The target was a thiamine-binding protein domain-containing protein from the PVC group: MIIQAEVSFYPLRTEAVGIEVNRFLTSLRQSGLQVQTGSMSSRITGELAEVFAALTDAFSEVAVHSEGVLVVKASNACPPAGD

The starting binder was an antibody Fv: VH: QVQLQESGPGLVKPSETLSLTCTVSGGSISRGAYYWGWIRQPPGKGLEWIGSINKKRNTNYNPSLKSRVTISVDTSKNQFSLKMNSMTAADTAVYYCARDEEWFNLDSDSPLGSSIEYWGQGTLVTVSS VL: QSALTQPPSVSGAPGQRVAISCTGSSANIGAGNYVHWYQQLPRTAPKLLIYGNSVRQSGVPDRFSGSQSGTSASLVITGLQPEDEADYFCQSYDNSLKANVFGTGTKVTVL

Modelled complex:
């Protein structure tokens, strides 16, 4: 099942916000999924289990270094790729 | 905490192949989005990055060494390895295995470099007759 | 001819401030590539000290700080302690060499 997810990661209690956001997004890209980074959030498209496995890995990676909040909006109602 | 230990011969004859293995403990190569790398340091000298590999077997090699180097991974043994062909006296060094974290400019998809988070203790490899 | 050049040595008395420069080029630090710093105590493996130009690795005292400007980077140690006597290496990625490159190394001596 192909889904689209809009994700935002908010590092907490760190002065290295940009670094921790980069760490999160870099981990997502290394999953091999299509990642589009916007100014306020990132968009991921892929197979349901792969998307959540990638999010699990990315969050686990940053959690070693800082606390944070991950917000995920996932939908299976997305149009096919082309956006 | 992740720990890394190099193993292999301390002496290699000229023109022969170096083979080193790094055993990872306190973490798993098959987990996360890390690269597993090799760095060397000639005695009393600076550091040279050799290359790295991830759990999916994607490799990065220093182009100056790429023709002689193969890095491999065995996730079932939680190990990764370095092979370096055609060894010479100039290759005498302490060899470190490491866990690397890569950084990218996500807008331009260009590299920002790697940070080398965890290092093994190193193993001296001497190339001598 | 190294891609990243450091002074061979710096020294200071306990409690003083020392700074270590790392001079690069438009192909590495000047391209916006991150600078990382490593401490190597005598007869030991290097240890990550600072990553992403200025972020201290966990367990590193706050007397260590890093910065980057233009084609260069700097590691500053304030309140110098005897245990800070070590070799220090900067590291970045060089776009021309297509490799991670290390600086020439700086020996810090505590007087």
């Amino acid at each position: 099942m192909i889904i689209q997810a809009e994700v935002s990661f908010y590092p907490l209690r760190t002065e290295a916000v940009g670094i921790e956001v980069n760490r999160f997004l870099t981990s997502l890209r290394q999953s091999g999924l299509q990642v589009q980074t916007g100014s306020m959030s990132s968009r991921i498209t892929g197979e349901l289990a792969e998307v959540f496995a990638a999010l699990t890995d990315a969050f686990s990676e940053v959690a070693v270094h800082s606390e944070g909040v991950l917000v995920v909006k996932a939908s299976n109602a997305c149009p096919p790729a082309g956006d | 905490q992740v720990q890394l230990q190099e193993s292999g011969p301390g002496l290699v004859k000229p023109s022969e192949t170096l083979s080193l293995t790094c055993t990872v403990s306190g973490g798993s190569i098959s987990r996360g989005a890390y690269y597993w790398g090799w760095i060397r340091q000639p005695p009393g000298k600076g550091l040279e990055w050799i290359g790295s590999i991830n759990k999916k077997r994607n490799t990065n090699y220093n182009p100056s060494l790429k023709s002689r180097v193969t890095i491999s991974v065995d996730t079932s043994k939680n190990q990764f390895s370095l092979k370096m062909n055609s060894m010479t006296a100039a290759d005498t060094a302490v060899y470190y295995c490491a866990r690397d974290e890569e950084w990218f400019n996500l807008d331009s998809d260009s590299p920002l470099g790697s940070s080398i988070e965890y290092w093994g203790q190193g193993t001296l490899v001497t190339v001598s007759s | 001819q190294s891609a990243l050049t450091q002074p061979p040595s710096v020294s200071g008395a306990p409690g003083q401030r020392v700074a270590i420069s790392c001079t690069g080029s438009s192909a590495n630090i000047g391209a916006g590539n991150y600078v990382h710093w490593y401490q190597q105590l005598p007869r030991t493996a290097p240890k990550l000290l600072i990553y992403g130009n200025s972020v201290r690795q966990s367990g590193v005292p706050d007397r260590f700080s890093g910065s980057q400007s233009g084609t260069s980077a700097s590691l500053v140690i304030t309140g110098l302690q005897p245990e800070d006597e070590a070799d220090y290496f900067c590291q970045s990625y060089d776009n021309s060499l297509k490799a991670n490159v290390f600086g020439t190394g700086t020996k810090v001596t505590v007087l």

The site was largely helical, running from A16 to G32 and including D57, E61 and H65. Heavy-chain CDR-H3 lay along the stretch from I19 to R29, CDR-H1 and CDR-H2 reached S27, Q30, S31, D57 and E61, and the light chain gathered around I19. Binder residues are prefixed H: or L: and numbered sequentially along each chain; target residues have no prefix. All structures and effects on binding are computed predictions, untested by experiment.

The first candidate combined H:E102Q and H:F104L in CDR-H3. The glutamate had grazed T26 and Q30, while the phenylalanine lay against T26 and hydrogen-bonded to N22 through its backbone. The pair scored above the start and became the working design. H:Q102 packed against Q30, and H:L104 added contact with R29 and a backbone hydrogen bond to T26. The loop probably sat more snugly on the helix, though neither mutation could be credited alone.

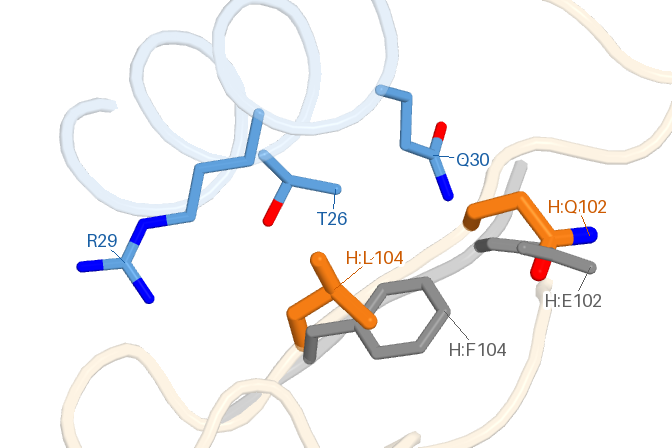
H:F104L and H:E102Q near T26, R29 and Q30, with old side chains in gray, new ones in orange and target residues in blue. Each close-up shows one of several predicted models, with close polar atoms joined by dashes; the text counts only contacts that most of the models share.

Next came H:Y34T, H:W103E, H:L104H and H:D109E. The original residues had contacted E61, the I19/N22/R23 patch, T26 and its neighbors, and R29, respectively. This candidate scored far below the working design. No reliable bound arrangement emerged, so the cause was uncertain, although replacing so much nonpolar surface was a plausible contributor.

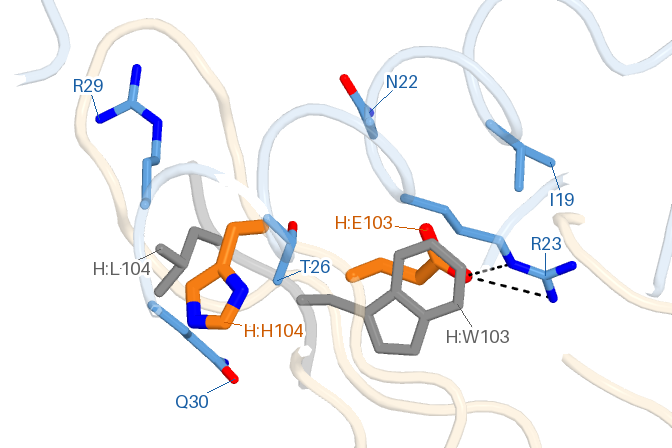
H:W103E and H:L104H with I19, N22, R23, T26, R29 and Q30.

H:A33S added a hydroxyl to a CDR-H1 alanine that rested against S27. It scored above the working design and was kept. The serine hydrogen-bonded to S27 and E61, with its backbone also reaching E61, and H:E101 no longer crowded that like-charged glutamate. A small hydrogen-bond donor seemed well suited to this polar spot.

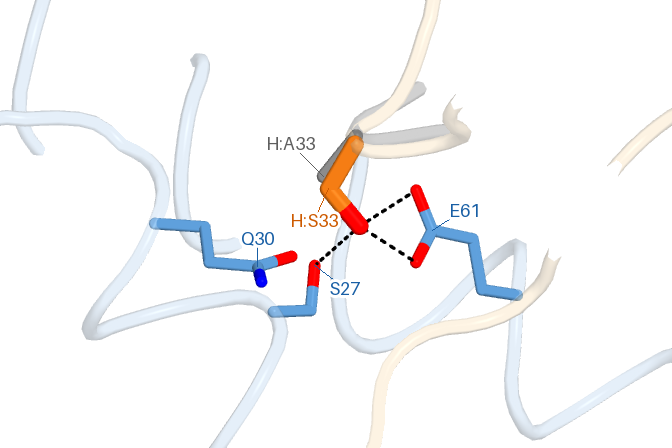
H:A33S with S27, Q30 and E61.

Another candidate carried H:Y35G, H:L104R, H:E117T and L:Q57G. H:L104 had been seated on T26, whereas H:Y35 only brushed Q30 and the other two only brushed H65. The set scored below the working design. H:R104 lacked the backbone bond to T26, and CDR-H2 lost its links to D57 and S31. Arginine may have been unwelcome near R29, but the glycines could also have loosened their loops.

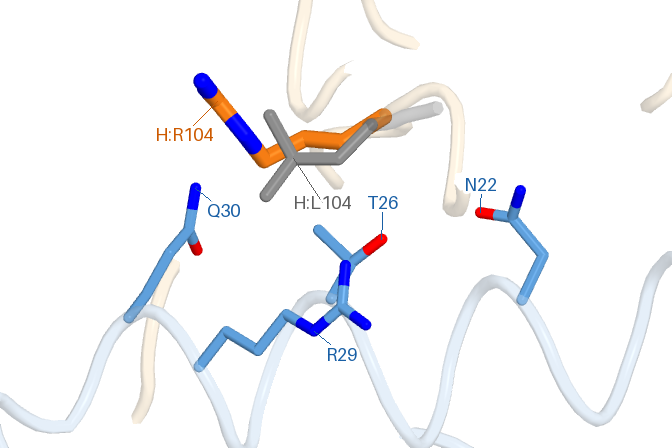
H:L104R with N22, T26, R29 and Q30.

H:Q102L and H:L104N replaced the glutamine against Q30 and the leucine against T26. Together they scored far below the working design. H:L102 made only glancing contacts, and H:N104 retained just the backbone bond to N22. Reversing the polar and nonpolar side chains apparently spoiled the fit.

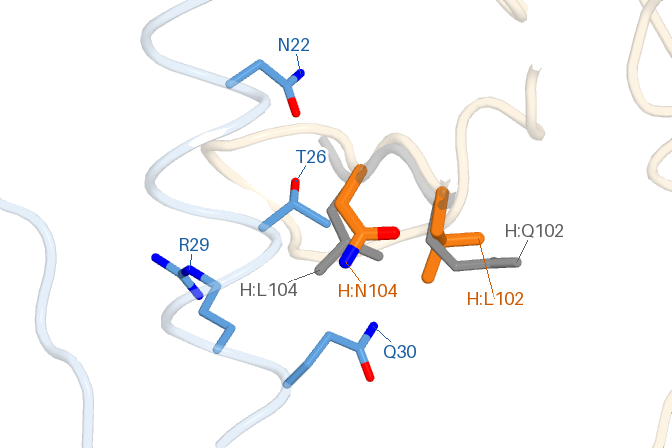
H:L104N and H:Q102L with N22, T26, R29 and Q30.

H:E101Y removed a salt-bridge partner of R23, and the accompanying H:L112P altered a residue at the fringe of N22. The candidate fell far below the working design. The tyrosine made several contacts, including a hydrogen bond to S27, but H:S33 lost its bonds to S27 and E61. The ring may have displaced a better arrangement, or proline may have distorted CDR-H3.

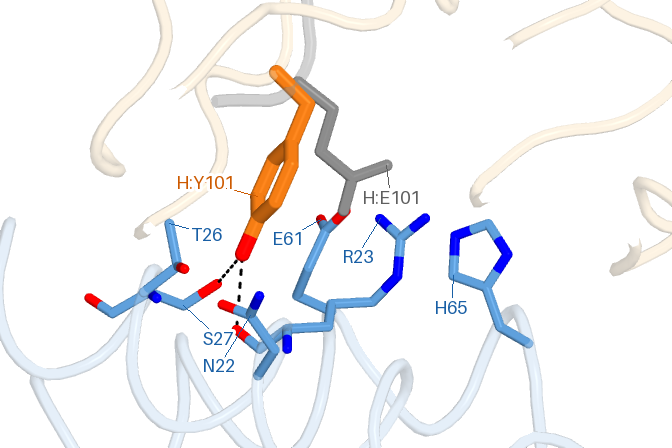
H:E101Y with N22, R23, T26, S27, E61 and H65.

L:N95S changed a CDR-L3 residue with no persistent target contact. It scored about level with the working design and was not adopted. The serine also stayed clear of the target. The H:K55 salt bridge to D57 disappeared, suggesting that this link was not essential.

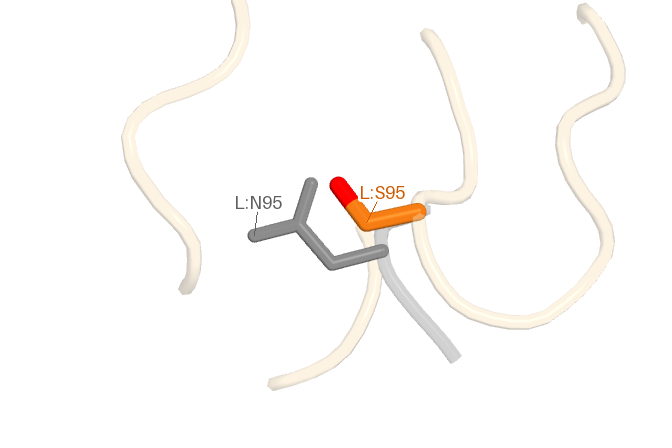
L:N95S, with no target residue near enough to be drawn.

H:Y34F removed the hydroxyl from a CDR-H1 ring lying against E61. The result was essentially a tie, and tyrosine was retained. Phenylalanine made the same contact, so the hydroxyl appeared dispensable.

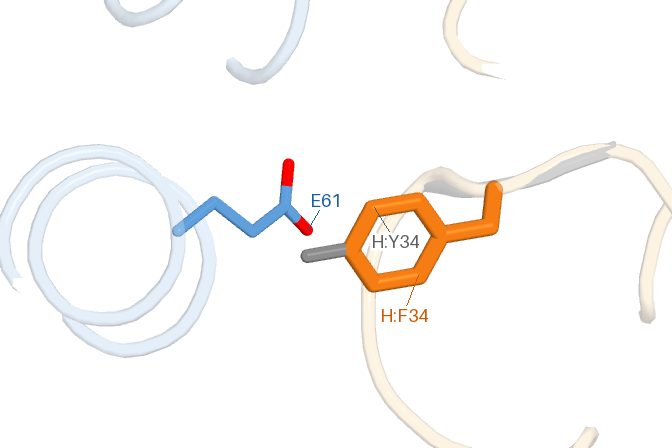
H:Y34F with E61.

H:L112F was then paired with L:Y51M. The leucine had skimmed N22, while the framework tyrosine packed against I19 and hydrogen-bonded to E20 and R23. This pair scored below the working design. H:F112 made no lasting contact, L:M51 only grazed I19 and R23, and two salt bridges to D57 vanished. Methionine probably could not replace both the ring and the hydroxyl, though its effect was not isolated.

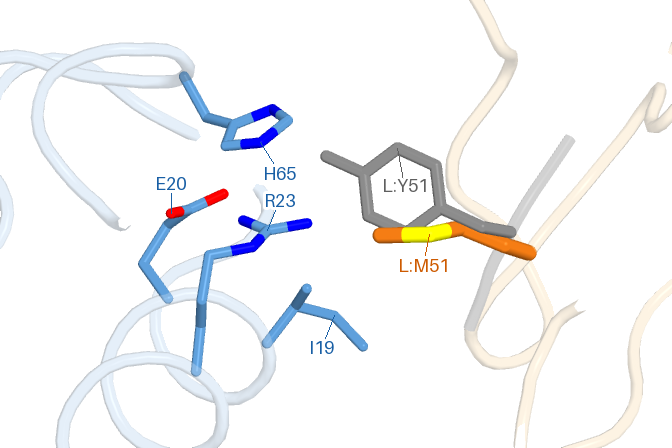
L:Y51M with I19, E20, R23 and H65.

The next candidate combined H:R31K, H:S33E, H:L106I and H:L112F. Beforehand, H:R31 had paired with D57, H:S33 had bonded to S27 and E61, H:L106 had spanned N22, L25 and R29, and H:L112 had skimmed N22. It scored far below the working design. H:K31 lost the salt bridge, H:E33 brought negative charge close to D57, and H:I106 reached only L25. Charge repulsion and poorer packing may both have contributed.

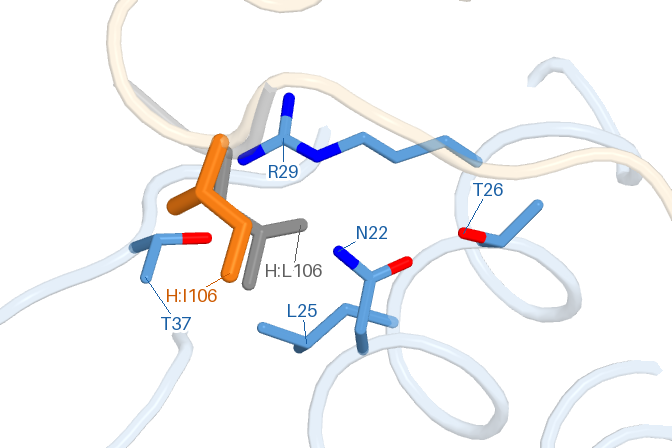
H:L106I with N22, L25, T26, R29 and T37.

H:D100M replaced a CDR-H3 aspartate that had no stable contact with the target. It scored above the working design and was carried forward. Methionine made no such contact either, and L:Y51 lost its bond to E20, so the interface contacts did not explain the gain.

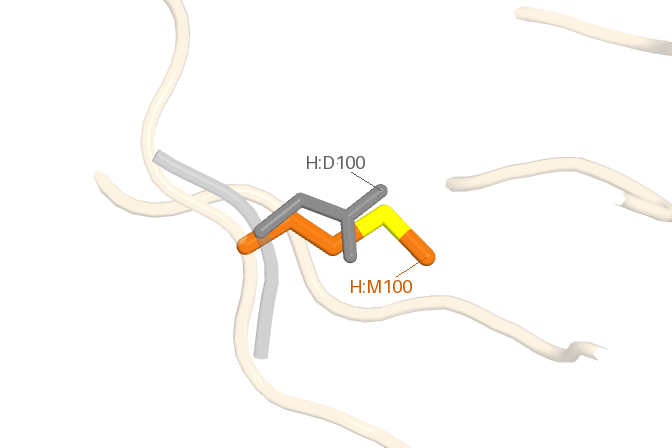
H:D100M, with no target residue near enough to be drawn.

L:V55D placed a charge in CDR-L2 where valine had covered A16 and I19. The candidate came in below the working design. Aspartate still touched I19 but no longer reached A16. A carboxylate, costly to strip of water, was probably a poor match for this nonpolar patch.

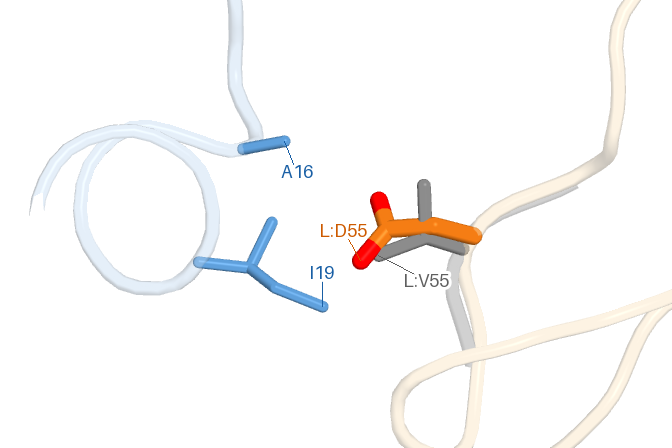
L:V55D with A16 and I19.

H:N60K in CDR-H2 was tried with H:S108T, H:S110E and H:E117D in CDR-H3. Of the original residues, only H:E117 had even a marginal contact, with R23. The combination scored above the working design and replaced it. None of the new residues touched the target consistently, but H:L104 packed against R29 and L:Y51 against R23. The benefit was presumably indirect and could not be assigned to one mutation.

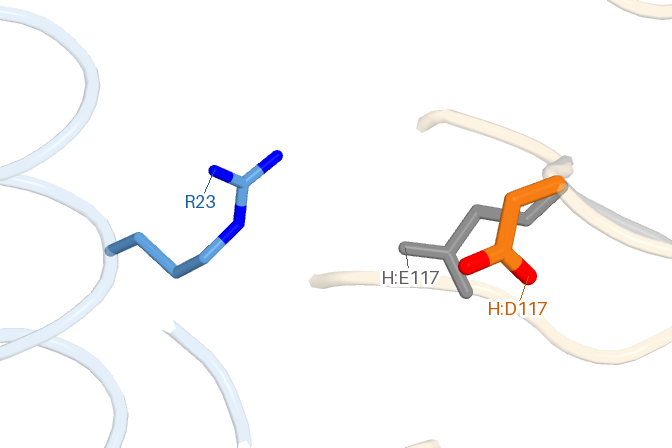
H:E117D with R23.

H:S33N enlarged the serine that bonded to S27 and E61. It scored below the working design. Asparagine still bonded to S27 and pressed against Q30, but lost the side-chain bond to E61 and the backbone bond to Q30. Serine's compact hydroxyl apparently bridged S27 and E61 more readily.

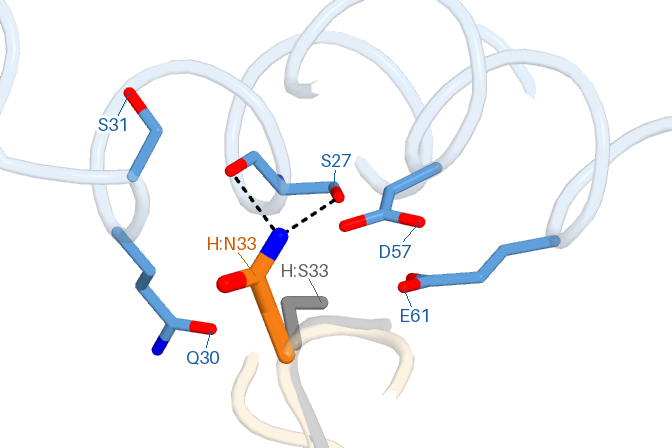
H:S33N with S27, Q30, S31, D57 and E61.

H:Y34T, H:E101D, L:Y34K and L:G52V were introduced together. The heavy-chain residues had contacted E61 and R23, respectively, while L:Y34 packed against I19 and L:G52 grazed it. The candidate landed far below the working design. H:T34 bonded to E61, and H:D101 kept the R23 salt bridge but approached E61's like charge. Although L:V52 gained contact with I19, both L:K34 and L:Y51 lost it, so reduced aromatic cover there was one possible cause.

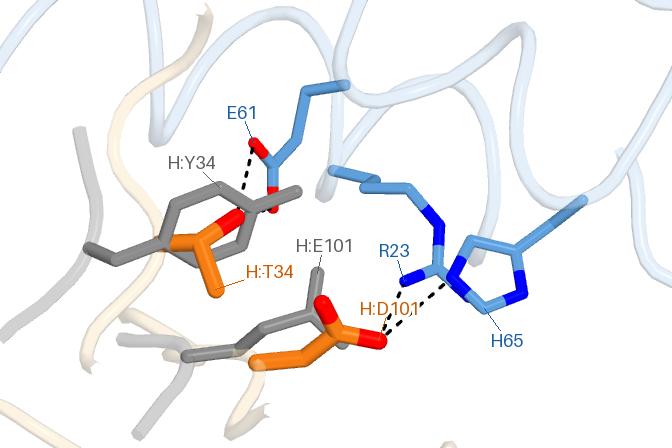
H:E101D and H:Y34T with R23, E61 and H65.

H:W103I replaced the CDR-H3 tryptophan that spanned I19, N22 and R23. This single mutation scored far below the working design. Isoleucine reached only I19, and neighboring contacts with Q30 and R29 were lost. Hydrophobicity alone seemed insufficient without the broad indole ring.

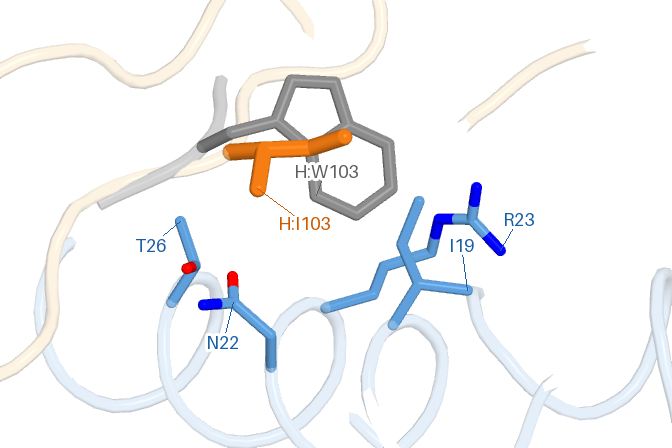
H:W103I with I19, N22, R23 and T26.

The best design carried H:A33S, H:N60K, H:D100M, H:E102Q, H:F104L, H:S108T, H:S110E and H:E117D, with the light chain unchanged. It scored far above the start and had a confidently predicted interface: VH: QVQLQESGPGLVKPSETLSLTCTVSGGSISRGSYYWGWIRQPPGKGLEWIGSINKKRNTKYNPSLKSRVTISVDTSKNQFSLKMNSMTAADTAVYYCARMEQWLNLDTDEPLGSSIDYWGQGTLVTVSS VL: QSALTQPPSVSGAPGQRVAISCTGSSANIGAGNYVHWYQQLPRTAPKLLIYGNSVRQSGVPDRFSGSQSGTSASLVITGLQPEDEADYFCQSYDNSLKANVFGTGTKVTVL

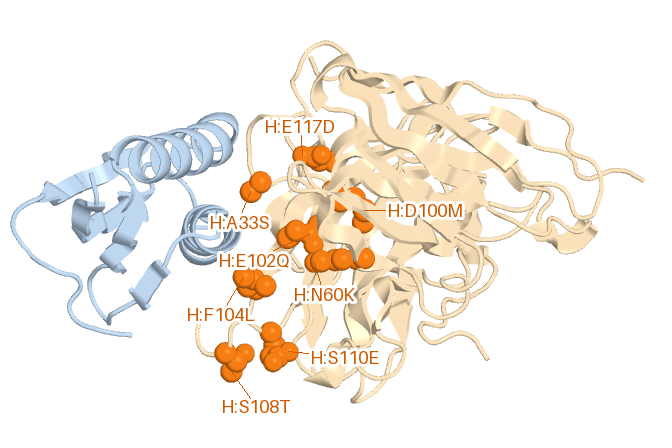
The final complex, with the target in pale blue, the binder in pale orange and side chains that differ from the start as orange spheres.

Overall, the predictions favored a broad aromatic at H:103 over I19, N22 and R23, a small hydroxyl at H:33 between S27 and E61, and a nonpolar side chain at L:55 against A16 and I19. Single mutations supported each of these, and also showed that either tyrosine or phenylalanine served at H:34. Combined mutations pointed less firmly to glutamine at H:102, leucines at H:104 and H:106 along the helix, and tyrosines at L:34 and L:51 around I19. The favored design also paired H:E101 with R23, H:D109 with R29, and H:R31 and H:K55 with D57, and had methionine rather than aspartate at the noncontacting H:100. The changes to avoid, according to the predictions, were shrinking H:W103, enlarging H:S33, putting charge against the A16/I19 patch and, more tentatively, making H:104 polar or placing acidic side chains beside D57 and E61.